Student: The target is a TetR family transcriptional regulator: MSNAHTRKKQPELVRRALLDCAARLALDEGLTGLSLQAVAKAAGVTKGGLFHHFPSKEALVEGVFADLLGQFDAQIDALMAKDPEPRGSFTRAYVASGLGPGVLGIDGRWAALSISMVADPGLRRVWTDWLSARLQRHNATDSDPALELARLAADGAWLSQEFSTPGKISDLRDRLLALCR

The starting minibinder is: MSDFEEKLKRVVNQVMKQGSDVEILEYVVLGVVLQVVVDDDDDDDDDNREKVRKALKDVKHLVREFAKRRKRRR

Backbone model:
């Protein structure tokens, strides 16, 4: 597109645009099919502007995933802040977000992107670092075996998205939340 | 692999202890598969996607057979 716009005055806005366009293009092409040139074109940014923020495809892919995970993390915090029962509150938020319309949730727009992280060592590291930190932080409230099972079941349902129907996942989510009372 | 088997046995025993149904068992086992695959110390190997695909197929069949045997015992 010869009429692509350039955003060079506000670095945070340029970075935001690059991430948003990259995530949108990844919905159609997958993370492995993503190209720096296509993202720059879609965002109306020069290749030099993109390179300033993301010097490689790997950096862009990790940036997109980390951004989506940050949104997922914020959703979990919001649910926990509203939960009057501290015991199991992280686990309930994890299950509700992951098996619902949350950013990386199974009904969420970005569900297919999150499953791609299994094959990418950089994305796996981002995920495992995040989850390990949350589990350590919530060890006193969320380490019971029943809560661990609920998180594992949510992970499994998330992994098996191609096997699940929407009504069936909603029922599963409710049953797992009941186990986390 | 022994880590996978050991964790799987522990998790299946806990599911049975709680009385959870076969569907929850299937998802719990898949969650264990994911955790083991993600925690694998494999350096930059492109075959993890294939390992996950194979594991999904194998685990689904194993859990279904396990569930059939459990129903016959009841």
């Amino acid at each position: 597109m010869s009429n692509a716009h350039t955003r060079k005055k506000q670095p945070e806005l340029v970075r935001r645009a690059l991430l948003d366009c990259a995530a949108r293009l990844a919905l159609d092409e997958g993370l492995t099919g993503l190209s720096l040139q296509a993202v720059a074109k879609a965002a109306g940014v020069t290749k030099g502007g993109l390179f300033h923020h993301f010097p490689s495809k790997e950096a862009l892919v990790e940036g997109v995933f980390a951004d989506l995970l940050g949104q997922f993390d914020a959703q979990i915090d919001a649910l926990m802040a509203k939960d009057p029962e501290p015991r199991g509150s992280f686990t309930r938020a994890y299950v509700a977000s992951g098996l619902g319309p949350g950013v990386l949730g199974i009904d969420g727009r970005w569900a297919a992107l999150s499953i791609s992280m299994v094959a990418d060592p950089g994305l796996r590291r981002v995920w495992t670092d995040w989850l390990s930190a949350r589990l350590q932080r919530h060890n006193a409230t969320d380490s019971d075996p029943a809560l661990e099972l609920a998180r594992l079941a949510a992970d499994g349902a998330w992994l098996s998205q191609e096997f699940s129907t929407p009504g069936k996942i909603s029922d599963l989510r409710d049953r797992l939340l009941a186990l986390c009372r | 692999m022994s880590d996978f088997e050991e964790k799987l046995k522990r998790v299946v025993n806990q599911v049975m202890k709680q009385g959870s149904d076969v569907e929850i068992l299937e998802y719990v086992v898949l969650g264990v598969v994911l955790q083991v695959v993600v925690d694998d110390d494999d350096d930059d190997d492109d075959d993890n996607r294939e390992k996950v695909r194979k594991a999904l197929k194998d685990v689904k069949h194993l859990v279904r057979e396990f569930a059939k045997r459990r129903k016959r015992r009841r």

Tutor: All structures and binding effects here come from computational prediction, not laboratory measurement.

Student: The first mutant is Q18L. Binder Q18, in helix 1, rests against target A146. Would it be expected to outcompete the parent, our best design so far?

Tutor: No, plausibly it would lose. Leucine reaches both A146 and target L149, but binder E23 loses its salt bridge to target K168. The added nonpolar contact apparently fails to compensate.

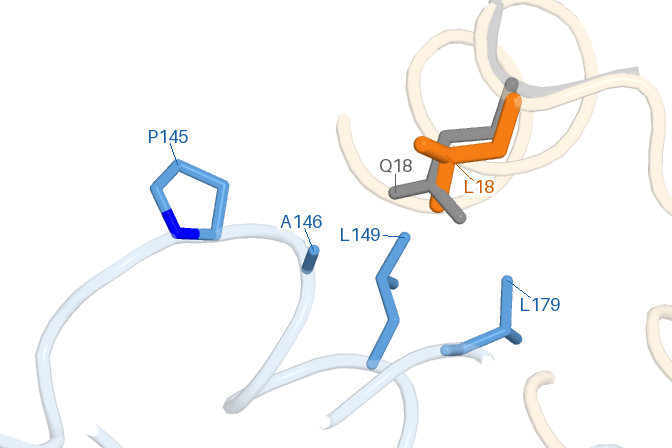
Q18L near target P145, A146 and L149, with the old side chain gray, the new one orange and target residues blue. The close-ups each come from a single predicted structure, whose polar contacts are dashed; the text goes by what most predictions agree on, which may be fewer bonds.

Student: Binder L56, in helix 3, grazes target L159 and F163. Tell me what L56F does to predicted affinity.

Tutor: Leaves it about unchanged. The ring lies against target S160 and F163, while binder V38 loses target T128, so gain and loss may cancel.

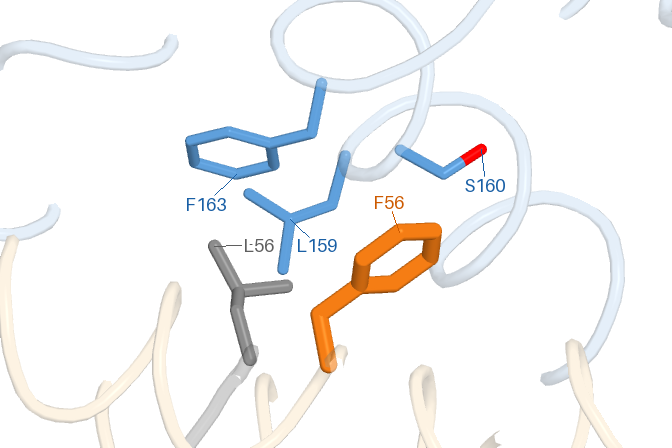
L56F beside target L159, S160 and F163.

Student: Binder V38, in helix 2, contacts target R124 and T128; K51, in helix 3, has no lasting partner. Which way does modelled affinity move with V38L plus K51L?

Tutor: Upward, and both edits enter the parent. L38 meets target M117 and R124, while L51 still makes no stable contact. Binder V11 gains target L152, though E23 loses its bridge to K168. Leucine's longer reach at 38 may help, but neither edit is tested alone.

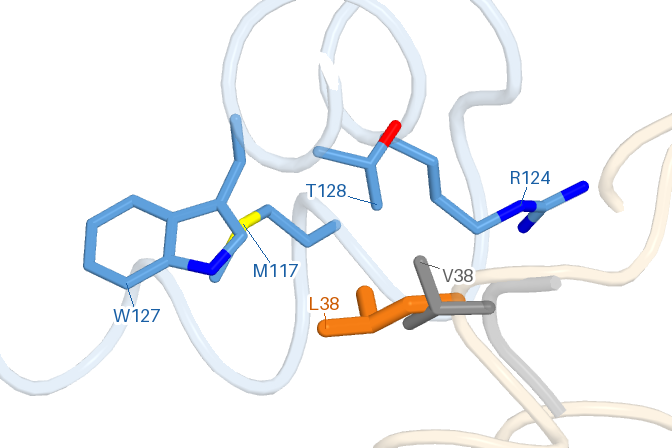
V38L among target M117, R124, W127 and T128.

Student: Binder D44 sits in a loop without consistent target contact. Would D44W disrupt binding?

Tutor: Yes, predicted binding suffers. Tryptophan only brushes target R124. Binder V37 and D43 gain contacts, but V11, L38 and V52 lose their hold on target L152, M117 and L159, respectively. A hydrophobic residue may unsettle this acidic loop and shift the binder.

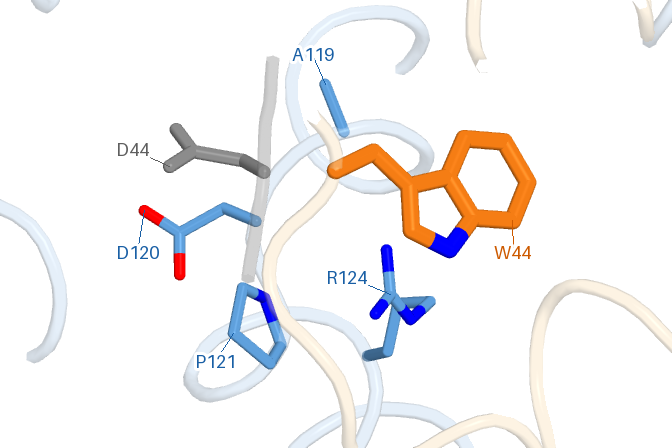
D44W near target A119, D120, P121 and R124.

Student: Binder G31, in helix 2, lightly touches target L152, D155 and G156. True or false: G31H would cost binding.

Tutor: True, the predicted loss is large, and the model cannot place the binder confidently. Glycine probably lets the helix approach closely, leaving no room for a histidine ring.

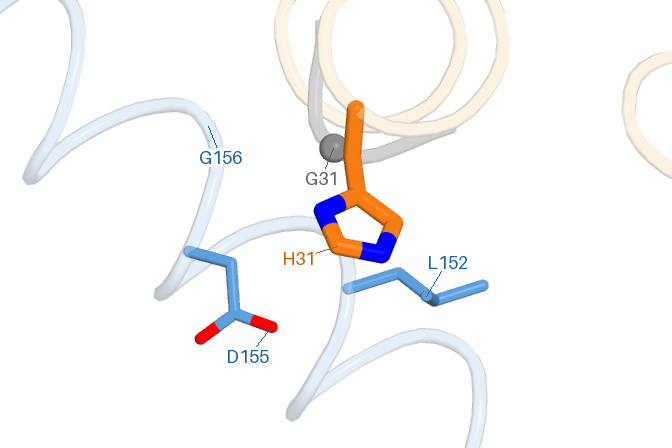
G31H facing target L152, D155 and G156.

Student: Binder K60, in helix 3, just reaches target F163. Would K60R outcompete the parent?

Tutor: Plausibly not; they look evenly matched. Arginine skims target S160 instead, probably trading one marginal contact for another while keeping the charge.

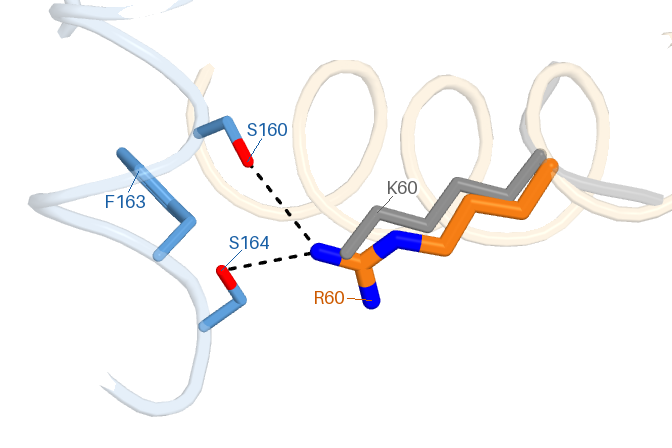
K60R near target S160, F163 and S164.

Student: Back to binder D44, the loop residue with no regular partner. Tell me what D44I does to computed affinity.

Tutor: Lowers it sharply, and no reliable bound arrangement emerges. Both hydrophobic replacements fare poorly, suggesting that the loop depends on aspartate's charge or backbone preferences.

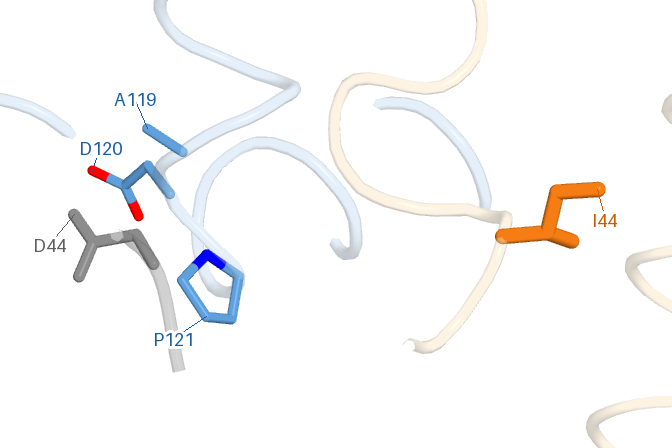
D44I laid onto the parent's pose, near target A119, D120 and P121.

Student: Binder V37, in helix 2, grazes target V118 and R124, and L56 now lies against target L159, S160 and F163. Where does predicted affinity go with V37H plus L56M?

Tutor: Essentially nowhere. H37 presses against R124 and V118, hydrogen bonding to the former and to the latter's backbone. M56 keeps S160 and F163 but drops L159. Binder L30 and D43 gain contacts, and D44 forms a salt bridge with R124. The new polar bonds may merely repay the cost of displacing water, or the edits may offset each other.

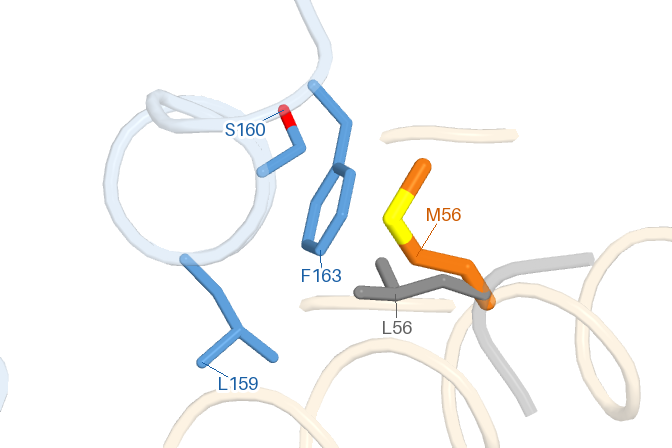
L56M beside target L159, S160 and F163.

Student: Binder D42, in the loop, has a backbone hydrogen bond with target R124. Would D42E disrupt binding?

Tutor: No, modelled binding looks undisturbed. Glutamate keeps the charge but has no persistent target contact, so that bond seems dispensable.

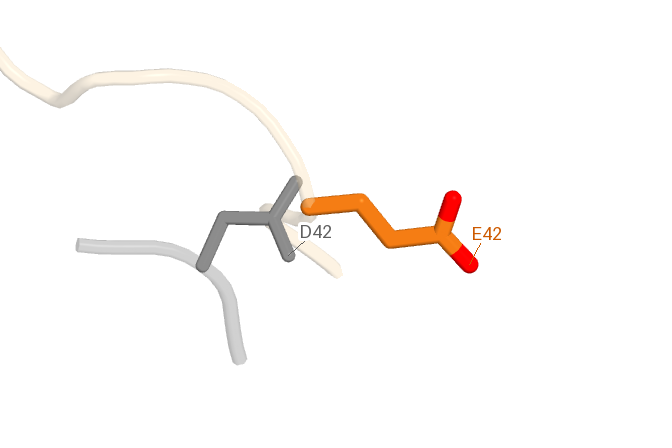
D42E, with the parent laid onto the new pose and no target residue close enough to draw.

Student: Binder E26, in helix 2, makes no sustained target contact. True or false: E26K would cost binding.

Tutor: False; predicted binding is retained. Lysine finds no partner either, which probably explains why reversing the charge matters so little.

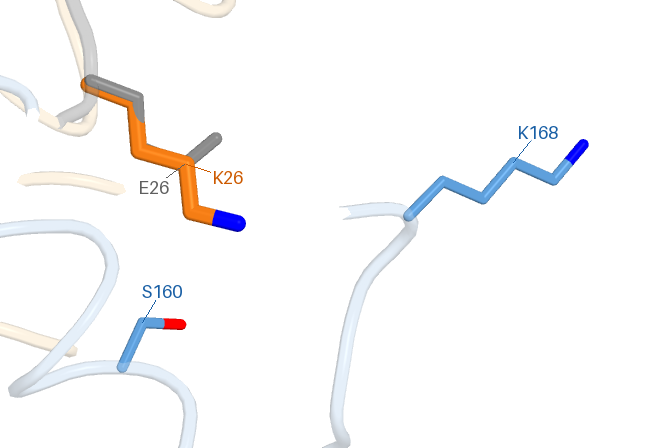
E26K with target S160 and K168.

Student: Binder L56 still contacts target L159, S160 and F163. Would L56I outcompete the parent?

Tutor: Yes, plausibly it would, and it becomes the parent. Isoleucine sits against L159 and F163, adding no partner. Phenylalanine and methionine, the latter alongside V37H, brought no gain, so isoleucine's branch near the backbone may simply fit this patch better.

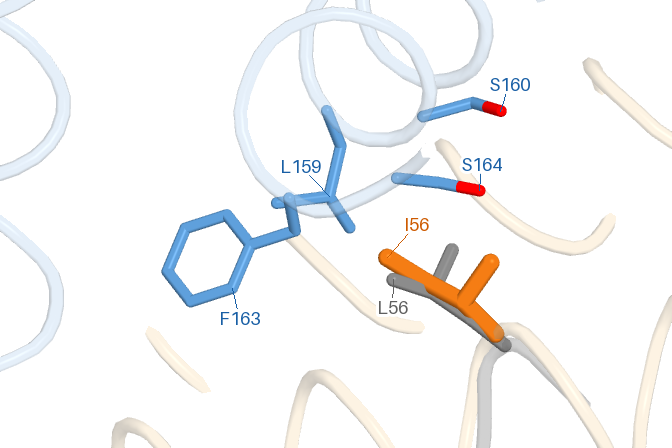
L56I beside target L159, S160, F163 and S164.

Student: Binder V28, in helix 2, nestles against target L149, L152 and A153. Tell me what V28I does to modelled affinity.

Tutor: Lowers it. Isoleucine keeps those partners, but binder V15, Q18 and I24 lose target L149, A146 and L176, respectively. The extra carbon may wedge neighbouring residues away from an already filled site.

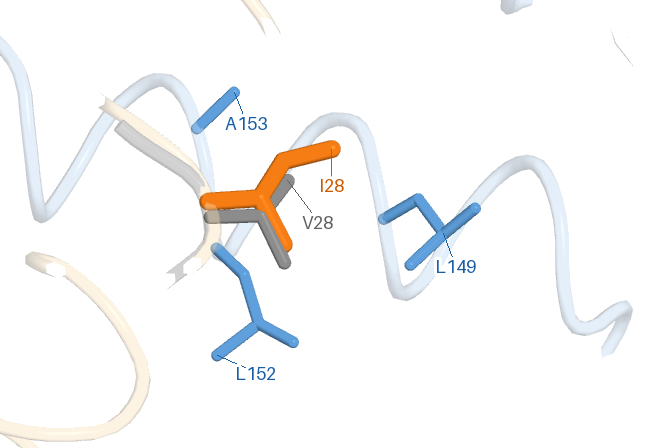
V28I against target L149, L152 and A153.

Student: Binder A55, in helix 3, has no stable target contact. Which direction does computed affinity move with A55L?

Tutor: Downward. Leucine also stays clear of the target, while binder I24 loses target L176. The added bulk might disturb how the binder's own helices fit together.

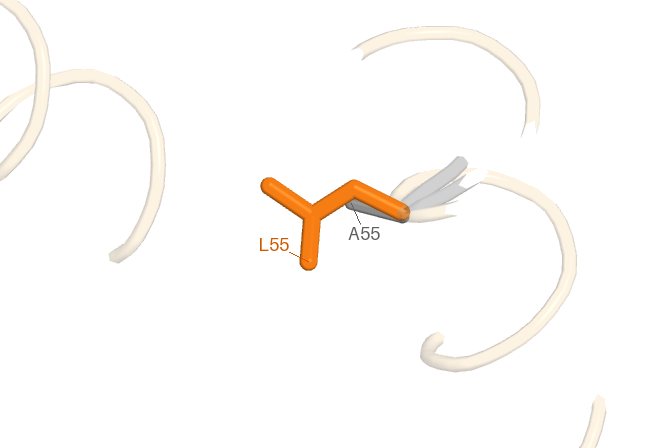
A55L, with no target residue close enough to draw.

Student: Binder V36, in helix 2, also lacks a lasting target partner. Would V36H disrupt binding?

Tutor: No, it enhances predicted binding and joins the parent. H36 makes no regular contact itself, but binder Q35 now hydrogen bonds to target D155, and L38 gains target V118 and a backbone hydrogen bond with R124. Meanwhile, binder K7 loses its salt bridge to target E148, Y27 loses target G156, and L34 loses D155. The benefit looks indirect, perhaps a reseating of helix 2.

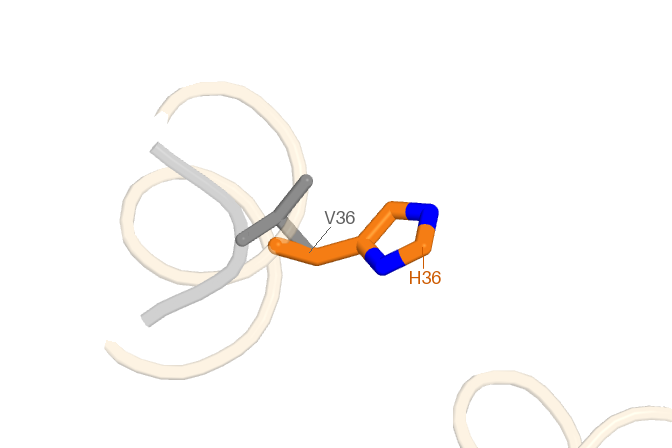
V36H, with no target residue near enough to show.

Student: In this parent, binder V28 touches target L149 and A153. True or false: V28I would cost binding here.

Tutor: True, and the predicted loss is large. I28 adds target L152, and binder Y27 gains target G156 and S160. Binder E23 also moves away from the like-charged target D171. Yet binder I24 again loses target L176, and L38 loses target V118. Crowding at 28 would fit both results, though the contacts don't explain the larger drop.

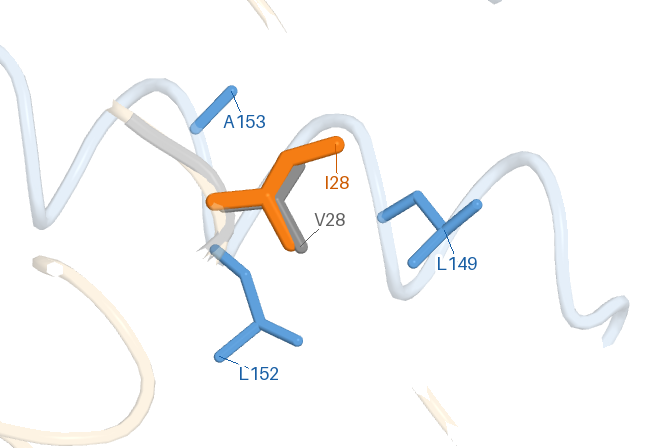
V28I in the updated parent, with target L149, L152 and A153.

Student: Binder N48, in helix 3, rests on target V118 and hydrogen bonds to its backbone. Would N48G outcompete the parent?

Tutor: No, plausibly it would lose. Glycine only skims target V118 and A119. Binder Y27, L34 and D40 gain contacts, but L38 loses its backbone bond with target R124, and I56 loses target S160. Removing the amide probably releases an anchor, and glycine may also loosen the helix.

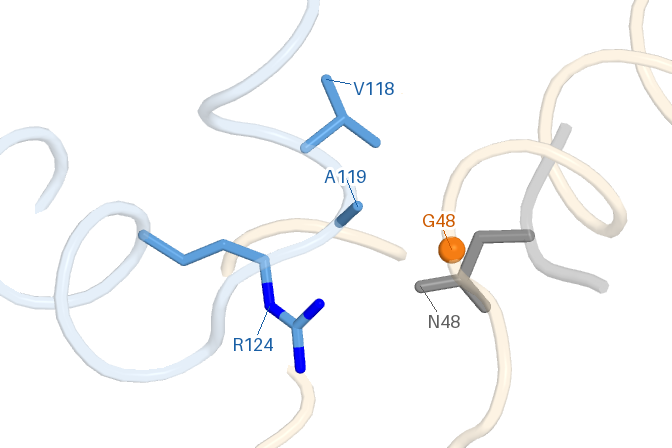
N48G near target V118, A119 and R124.

Student: Which design comes out best overall?

Tutor: The one carrying V36H, V38L, K51L and L56I. It is predicted to bind far better than the start, with a confidently modelled interface. Its sequence is: MSDFEEKLKRVVNQVMKQGSDVEILEYVVLGVVLQHVLDDDDDDDDDNRELVRKAIKDVKHLVREFAKRRKRRR

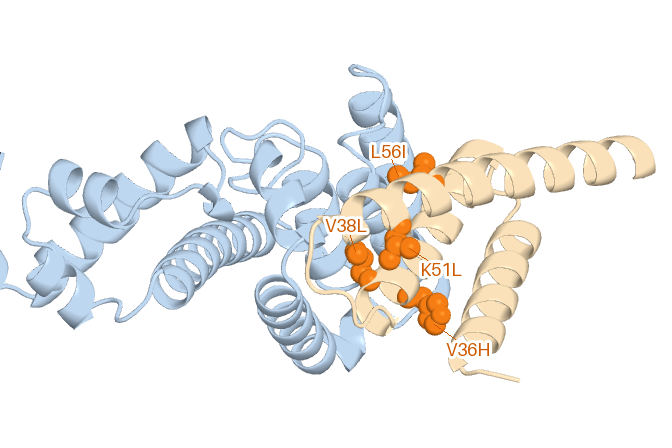
The final complex, with the target pale blue, the binder pale orange and side chains that differ from the start as orange spheres.

Student: What does this target want from a binder?

Tutor: The predictions favor a close-fitting, largely nonpolar face. Binder V11, V15 and V28 cover target L149, while V32 meets L152. Binder I24 lies on target L176, and the Y27 ring spans A153, A157 and L172. Binder L30 and L34 cover target G156 and L159, and isoleucine is the preferred residue tried at 56, beside target S160 and F163. Binder L38 contacts target V118 and R124, though its benefit is inseparable from K51L.

Polar groups complete the modelled interface: binder R10 pairs with target E148, binder D21 and E23 with target R175, and the amides of binder Q35 and N48 with target D155 and the V118 backbone. Of these positions, only 48 is tested by an edit. Histidine at binder 36 seems to help indirectly.

The predictions favor keeping glycine at 31, valine at 28 and alanine at 55, where larger residues fare worse. They also argue against hydrophobic replacements at 18 and 44, and against removing the side chain at 48. The charged swaps at 26, 42 and 60 look tolerated but gain nothing.